Mutating a minibinder against the acyltransferase YncA

The target was the L-amino acid N-acyltransferase YncA from Thalassobaculum.

Target sequence: MTLETVRSKPAGLPSTDLPPIVFIPAGAEDIDRLVDLKVAVMRGELERLGRYTPERAREKFVARFSPERTRLIDLDGRFAGCVTVTDHGAHVEIEHLYLTPACHGSGLGSRIMGVLMDEARALGKPIRLTVLNGSPANRFYQRLGFVETERDPIDIQYFWTP

Starting binder: METRTYPLPDENRLVVRITPLPGGRAEAYFEVRNKHDKVLLSMYGPANRKDLDAYIRYFLRAWRKYRRRKRAYNRRHGLPDDQ

Predicted complex (target, then binder):
Amino acid sequence: MTLETVRSKPAGLPSTDLPPIVFIPAGAEDIDRLVDLKVAVMRGELERLGRYTPERAREKFVARFSPERTRLIDLDGRFAGCVTVTDHGAHVEIEHLYLTPACHGSGLGSRIMGVLMDEARALGKPIRLTVLNGSPANRFYQRLGFVETERDPIDIQYFWTP
Amino acid sequence: METRTYPLPDENRLVVRITPLPGGRAEAYFEVRNKHDKVLLSMYGPANRKDLDAYIRYFLRAWRKYRRRKRAYNRRHGLPDDQ
Repeated sequence: MTLETVRSKPAGLPSTDLPPIVFIPAGAEDIDRLVDLKVAVMRGELERLGRYTPERAREKFVARFSPERTRLIDLDGRFAGCVTVTDHGAHVEIEHLYLTPACHGSGLGSRIMGVLMDEARALGKPIRLTVLNGSPANRFYQRLGFVETERDPIDIQYFWTP
Repeated sequence: METRTYPLPDENRLVVRITPLPGGRAEAYFEVRNKHDKVLLSMYGPANRKDLDAYIRYFLRAWRKYRRRKRAYNRRHGLPDDQ
């Protein structure tokens, strides 16, 4: 008998259709990976709006990065993305919801937003977020029940109440 | 909805919130919180009530893994442990 046999597989997760989502607080060690993720998912839209250089993308992310409010997203032991959630007192703000391309189209974004909306509901607080004008993300949030409150040529602002 | 709380080392605690669903399913939300009530890790996923212990074990393994990585990083950079 080997030690592997003695430890013979802790029971894996039960068979389900959906793997659990693990949220891990970000740290300073994550900033480069998160900048790379932002570039991977946002560059095309930022270029379309005339607002992309690599230096600007990094600078804007770093200036606003708050590891205490930023969660890494792990799915099946793999890095799947991030989200920043800020409680401003009167409302919750969601920003930097970036998912790795491998997770796009999988329903993960809806599941994450479902969790965050449940958290906001438990606090009795509405959610605000901002989306680039022309981004597919606009339809995503609209389907979740977010309502546009303001727009300009660059940004569309959204609001959701529990 | 049901909430269970379990002590963990270093003044941490596991909080499990369970909302029953039809057919013996449940929605479960898992957190590790420190003594200052800061969430150190959380997990959400549908679960069967029969399998809740398996989800707890999975979550605690995930927490121990990330805690080991974080402690190693903090030591390399002269930072305090996250407690």

All structures and binding effects here were computed rather than measured, and they may be mistaken.

Variant 1. Tyr55Phe, Tyr58His and Tyr66Arg replaced three tyrosines on the binder's helix. Tyr55 had rested on target Leu13 and Pro14, Tyr58 on Leu13, and Tyr66 on Ile24. The variant ranked worse than the start. The binder docked differently, with Phe55 on target Val22, His58 on Pro20, and Arg66 against Ile24 and Pro25, hydrogen-bonding to the latter's backbone. Losing this grip on the Leu13 loop may have outweighed the new contacts.

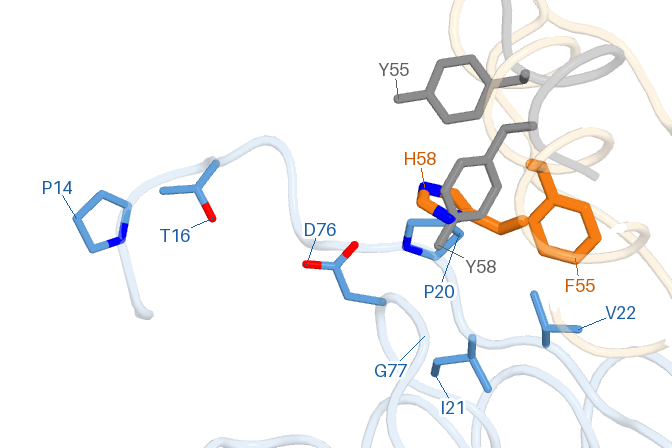
Tyr55Phe and Tyr58His near target Pro14, Pro20 and Val22, with old side chains gray, new ones orange and target residues blue. In every panel, a dashed line is a polar contact in that particular model; a bond that most other predictions lack is treated as absent in the text.

Variant 2. Tyr44Phe, Ala54Lys and Tyr55Trp came next. Binder Tyr44, on the fourth strand, had paired its backbone with target Ile21 and leaned on Val115, while Ala54 and Tyr55 met the Leu13–Pro14 stretch. Predicted binding was essentially unchanged. Phe44 kept both interactions, suggesting the hydroxyl was dispensable. Trp55 moved onto target Pro20, perhaps offsetting the contacts lost by binder residues 51, 54 and 61.

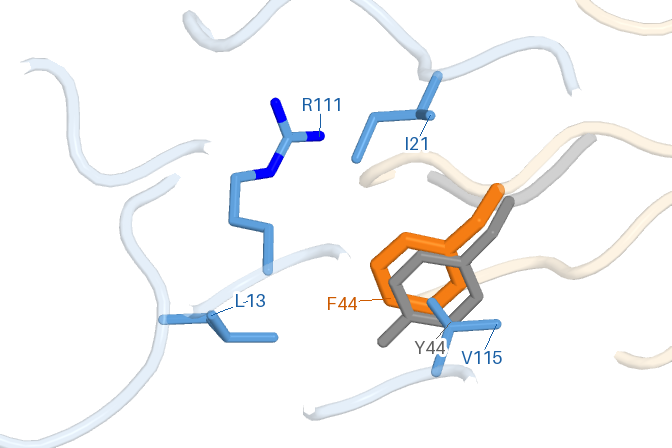
Tyr44Phe beside target Ile21 and Val115.

Variant 3. Tyr29Phe, Leu41Phe and Tyr44Trp altered the binder's sheet, where Tyr29 had grazed target Glu119, Leu41 had covered Val22 and Ile24, and Tyr44 had met Ile21 and Val115. The design came out far behind in the prediction. No reliable docking emerged. Two larger side chains on the pairing strand may have crowded it, though neither was tested alone.

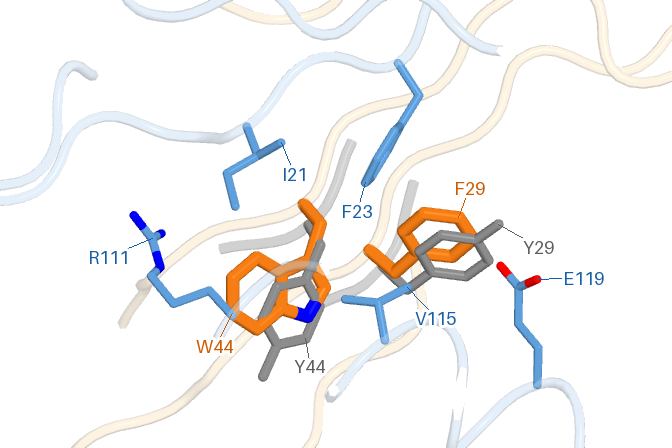
Tyr44Trp and Tyr29Phe near target Ile21, Val115 and Glu119.

Variant 4. Tyr44Phe was combined with Tyr58Arg and Tyr66Trp, replacing residues that had touched target Ile21 and Val115, Leu13, and Ile24, respectively. The set was expected to reduce affinity greatly. The binder shifted: Arg58 reached target Pro20 and formed a salt bridge with Asp76, and Trp66 covered Ile24 and Pro25, but Phe44 lost its backbone pairing. Since Phe44 had been tolerated in variant 2, the helix mutations were the likelier cause.

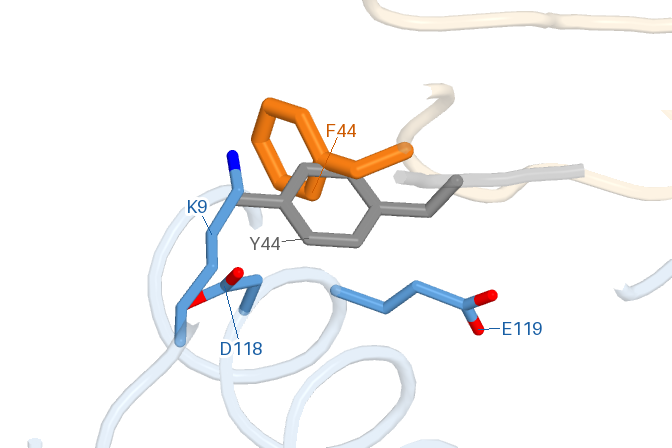
Tyr44Phe with target Lys9, Asp118 and Glu119, the old binder laid onto the new pose.

Variant 5. Ala54Gln, Tyr66His and Tyr73Glu changed helix residues lying against target Pro14, Ile24 and Glu29, respectively. Predicted binding was reduced. Gln54 and His66 kept their partners, but Glu73 put a negative charge beside target Glu29 where a ring had been, making repulsion a plausible explanation.

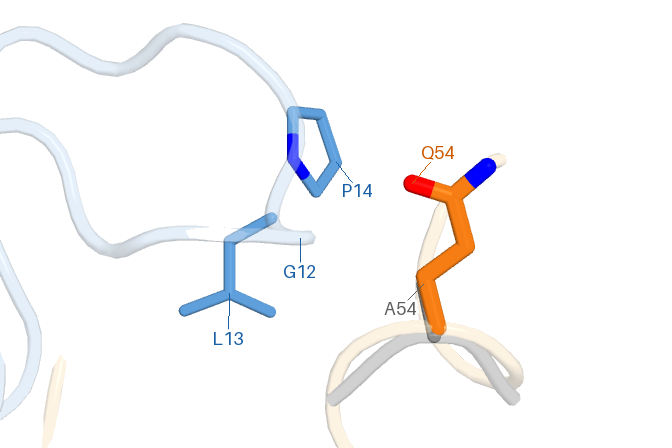
Ala54Gln beside target Gly12, Leu13 and Pro14.

Variant 6. The mutations were Ser42Ala, Tyr55Phe and Arg61Lys. Binder Ser42 had paired its backbone with target Phe23, Tyr55 had lain on Leu13 and Pro14, and Arg61 on Pro10. This variant ranked far worse. In a different binding arrangement, Ala42 lost the pairing and Lys61 found no lasting partner. Phe55 moved to target Pro20 and Val22, echoing variant 1 and hinting that the tyrosine hydroxyl helped position the helix.

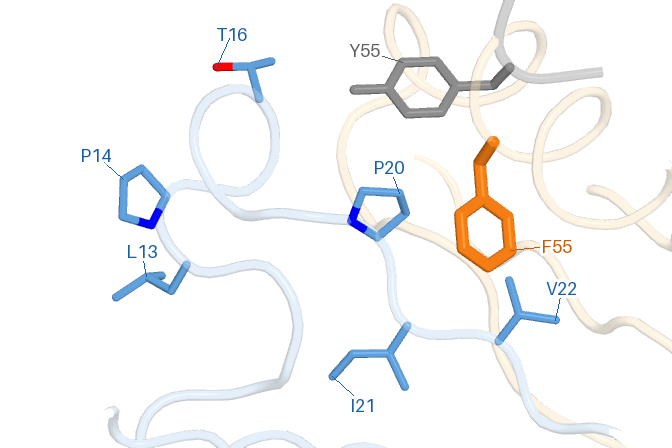
Tyr55Phe among target Leu13, Pro14, Pro20 and Val22.

Variant 7. Gly45Asp and Pro46Glu replaced strand residues that had only brushed the target, near Pro20, Leu18 and Arg111, while Lys70Arg changed a salt-bridge partner of target Glu29. Together they were predicted to be harmful. The binder sat differently, with Arg70 keeping the bridge and hydrogen-bonding to the backbone of target Pro25 and Ala26. Neither acid found a firm partner, and their charge may have suited the nonpolar surface around Pro20 poorly.

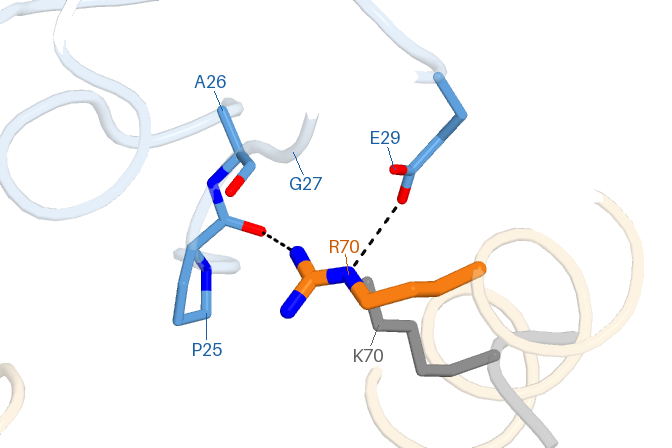
Lys70Arg near target Pro25, Ala26 and Glu29.

Variant 8. Tyr44Ala, on its own, removed the ring from the binder residue that had contacted target Ile21 and Val115. Predicted binding was greatly improved, and this became the running best. Ala44 kept the backbone hydrogen bond to Ile21 and still touched Val115, while binder Arg61 left target Pro10. The contacts did not explain so large a gain, though a methyl group may have let the strand settle more easily in this design.

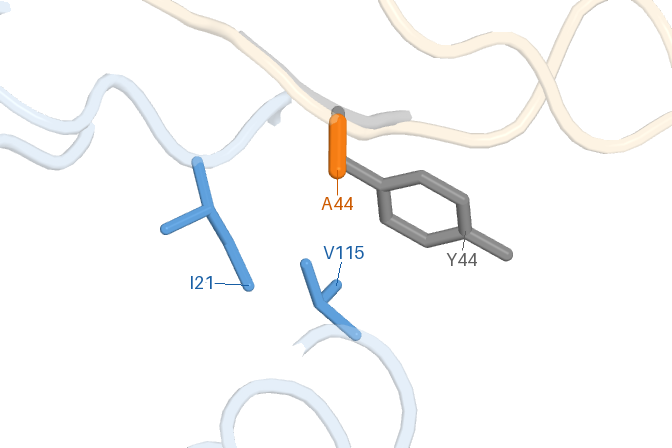
Tyr44Ala beside target Ile21 and Val115.

Variant 9. Asp37Gly, Asp51His and Ala62Arg were added to the Ala44 design. Binder Asp51 had rested on target Pro14, close to the similarly charged Asp17, whereas Asp37 and Ala62 had no lasting contacts. The variant came out ahead in the prediction, and all three mutations were carried forward. His51 kept Pro14 without the repulsion, Arg62 formed a salt bridge with target Asp74, and Gly37 stayed clear. Binder Asp53 and Arg57 also reached target Met1 and Val6. Better charge matching probably contributed, although no mutation was isolated.

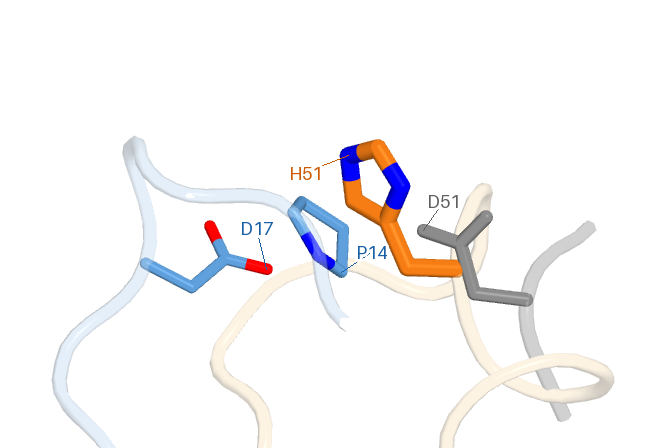
Asp51His near target Pro14 and Asp17.

Variant 10. Pro7Glu and Arg57Glu accompanied the reversal Ala44Tyr. Binder Pro7 had grazed target Leu3, Ala44 had paired with Ile21, and Arg57 had touched Val6, Lys9 and the Pro10 backbone. The combination was predicted to be harmless, and the running best stood. Neither glutamate held a contact, but Tyr44 kept the pairing, lay against target Phe23 and Val115, and hydrogen-bonded to Glu119. Alanine's advantage therefore seemed to depend on the surrounding sequence.

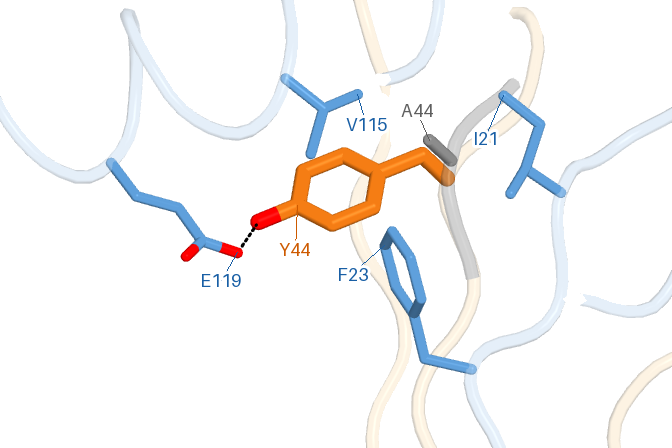
Ala44Tyr among target Ile21, Phe23, Val115 and Glu119.

Variant 11. Leu14Val, Leu41Tyr and His51Gly replaced residues that had skimmed target Leu3, covered Val22 and Ile24, and rested on Pro14, respectively. The result ranked worse. Tyr41 kept its partners, but the binder shifted, Val14 lost touch, and Gly51 gave up Pro14. Binder Tyr29 and Tyr55 lost hydrogen bonds to target Glu119 and Asp17. Bulk at position 41, as in variant 3, or the missing side chain at 51 could have been responsible.

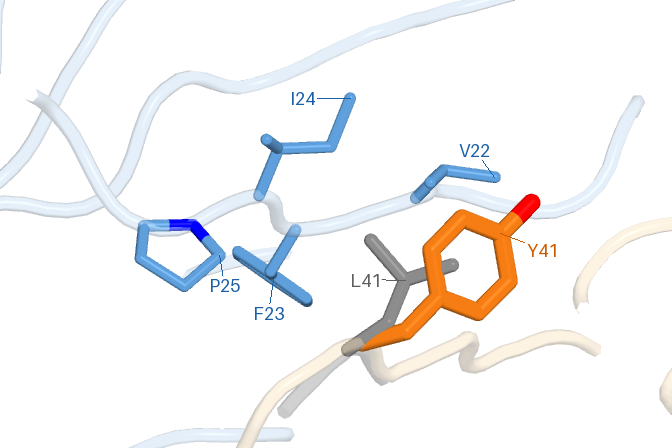
Leu41Tyr over target Val22, Phe23, Ile24 and Pro25.

Variant 12. Thr3Ile, Gly45Ala and Pro46Val changed binder strand positions with little target contact, only Pro46 having brushed Asp17. They were expected to enhance affinity, and the variant became the running best. Ile3 stayed off the target, Ala45 grazed Pro20, and Val46 remained just within reach of Asp17. Such faint contacts explained little. Isoleucine and valine suit strands, and alanine is less flexible than glycine, so the binder's sheet may have been steadied.

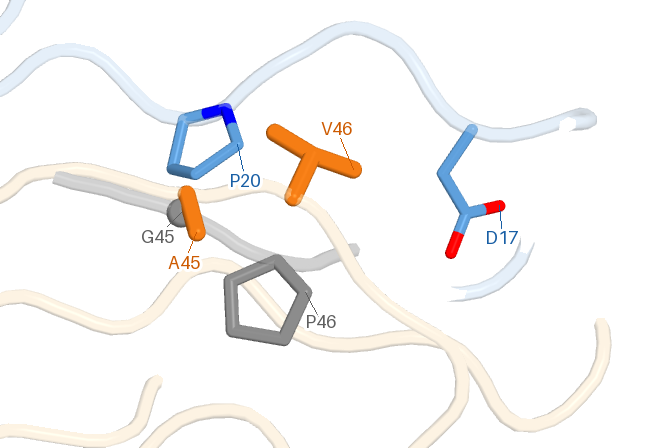
Pro46Val and Gly45Ala near target Asp17 and Pro20.

Variant 13. Val46Pro and Ala47Leu altered residues at the fringe of target Asp17, and Arg62Met replaced the salt-bridge partner of target Asp74. The design fell behind in the prediction. Pro46 met target Leu18, Leu47 held no contact, and Met62 settled on Val22, while binder Tyr55 left Pro20. Nonpolar packing may have been a poor trade for the salt bridge, though the restored proline could also have mattered.

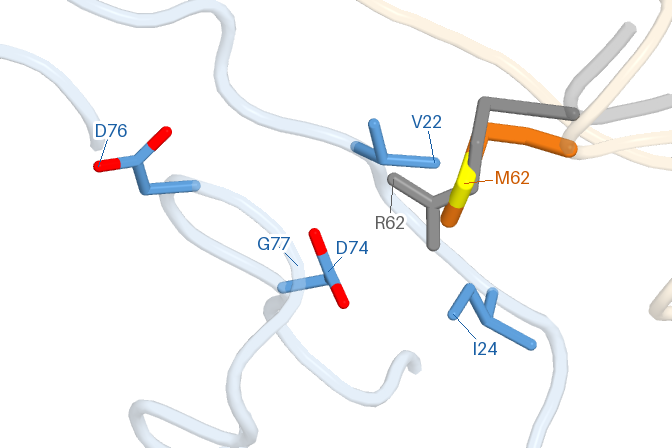
Arg62Met near target Val22 and Asp74.

Variant 14. Arg57Glu, Arg64Asp and Tyr73His all lay on the binder's helix. Arg57 had skimmed target Arg7, Lys9 and Ala11, Arg64 had no regular partner, and Tyr73 had rested on Glu29. The ranking was about the same. Neither acid engaged the target, and His73 kept the Glu29 contact. Alongside variant 5, this suggested that position 73 accepted another ring more readily than a negative charge.

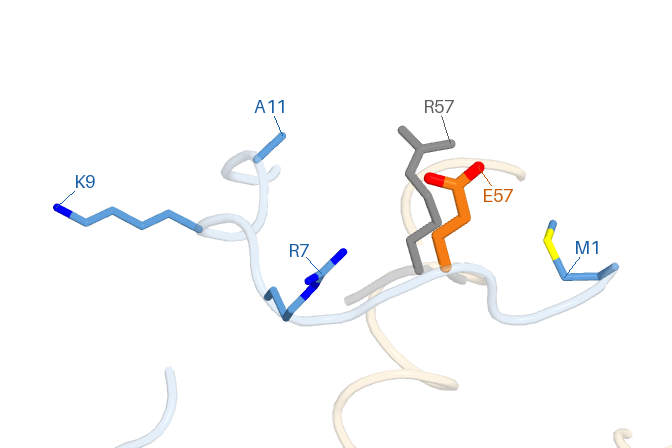
Arg57Glu near target Arg7, Lys9 and Ala11.

Variant 15. Leu40Gln, Met43Ile and Tyr58Trp were tried together. Binder Leu40 had grazed target Pro25, Met43 had covered Pro20 and Val22, and Tyr58 had spanned Leu13 and Pro20. Predicted binding was sharply reduced. The binder shifted, and although Gln40 still grazed Pro25, Ile43 lost Val22 as Trp58 spread onto it. A branched residue beside a larger ring may have fitted this hydrophobic patch less well than flexible methionine and tyrosine.

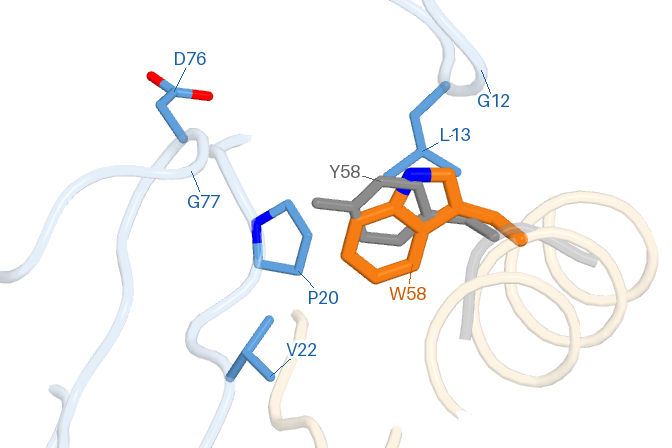
Tyr58Trp among target Leu13, Pro20 and Val22.

Variant 16. Asp53Gln, Arg57Thr and Leu60Asp changed the helix near the target's N-terminus. Binder Asp53 had no lasting contact, Arg57 had skimmed target Arg7, Lys9 and Ala11, and Leu60 had brushed Leu3. Predicted binding stayed level. Gln53 and Thr57 met target Val6, Thr57 hydrogen-bonded to its backbone, and Asp60 formed a salt bridge with Arg7. This end of the target may have been too mobile to reward extra contacts.

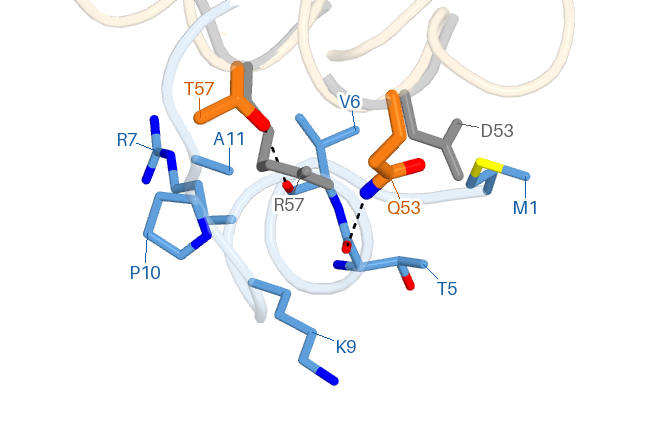
Arg57Thr and Asp53Gln near target Val6 and Arg7.

Variant 17. Arg57Asn, Tyr66Gln and Arg69Ile replaced, respectively, a light contact around target Lys9, a ring on Ile24 and Pro25, and a residue with no regular partner. The variant came out even in the prediction. Asn57 grazed target Pro10, Gln66 kept only Ile24, and Ile69 stayed clear. Binder Lys70 regained its salt bridge with target Glu29, possibly compensating for the lost ring.

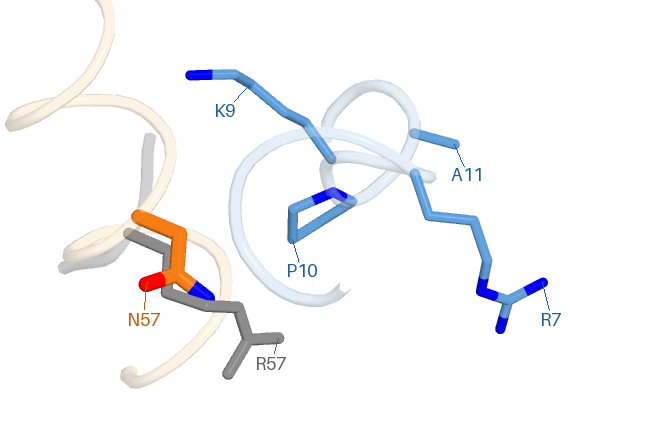
Arg57Asn near target Lys9, Pro10 and Ala11.

Variant 18. Leu8Arg, Ser42Trp and Ala45Leu changed the binder's sheet. Leu8 had no lasting contact, Ser42 had paired with target Phe23, and Ala45 had grazed Pro20. The set was predicted to be very harmful. Arg8 stayed clear, Trp42 kept its pairing while lying against target Phe23, Pro25 and Arg71, and Leu45 pressed on Pro20. However, the binder shifted and Ala44 lost its backbone bond to target Ile21, suggesting that the added bulk had pried the strands apart.

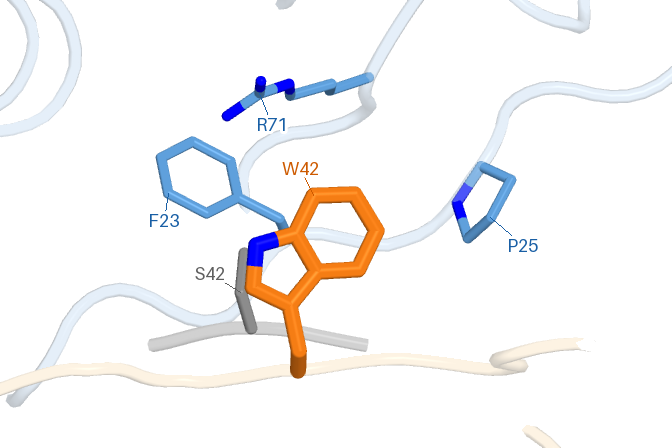
Ser42Trp beside target Phe23, Pro25 and Arg71.

The best design overall was variant 12, which carried Thr3Ile, Asp37Gly, Tyr44Ala, Gly45Ala, Pro46Val, Asp51His and Ala62Arg. It ranked far better than the start, with a confidently predicted interface.

Final binder: MEIRTYPLPDENRLVVRITPLPGGRAEAYFEVRNKHGKVLLSMAAVANRKHLDAYIRYFLRRWRKYRRRKRAYNRRHGLPDDQ

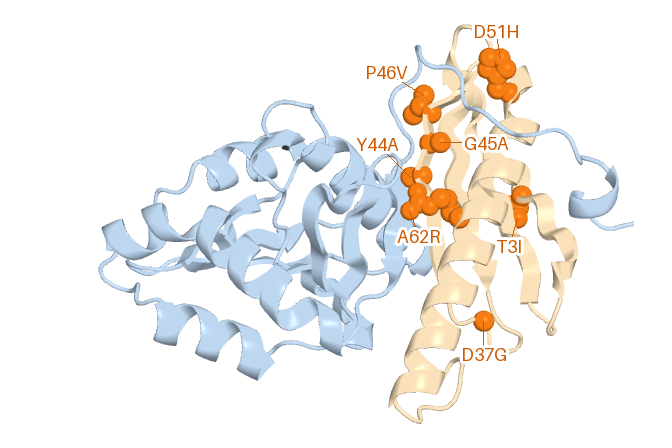
The final complex, with the target pale blue, the binder pale orange and the side chains that differ from the start as orange spheres.

The predictions favored a binder strand paired with the target's, through backbone bonds from Ser42 to target Phe23 and from Ala44 to target Ile21. Binder Leu41 and Met43 supplied nonpolar cover for target Pro20, Val22 and Ile24. Small residues suited positions 42, 44 and 45, although tyrosine at 44 was tolerated in one later variant.

On the helix, they favored Tyr55 and Tyr58 against target Leu13 and Pro20, with Tyr55 also hydrogen-bonding to Asp17. Binder His51 suited target Pro14, and a positive Arg62 suited Asp74. Position 66 covered target Ile24 with tyrosine or glutamine, and position 73 met Glu29 with tyrosine or histidine.

They disfavored variants with added bulk at binder positions 41, 42 or 45, replacements for Tyr58, or acids at 45, 46 and 73, though all of these came with other mutations. Extra contacts with the target's N-terminus brought no clear predicted gain on their own, and new contacts elsewhere did not make up for disturbed strand pairing.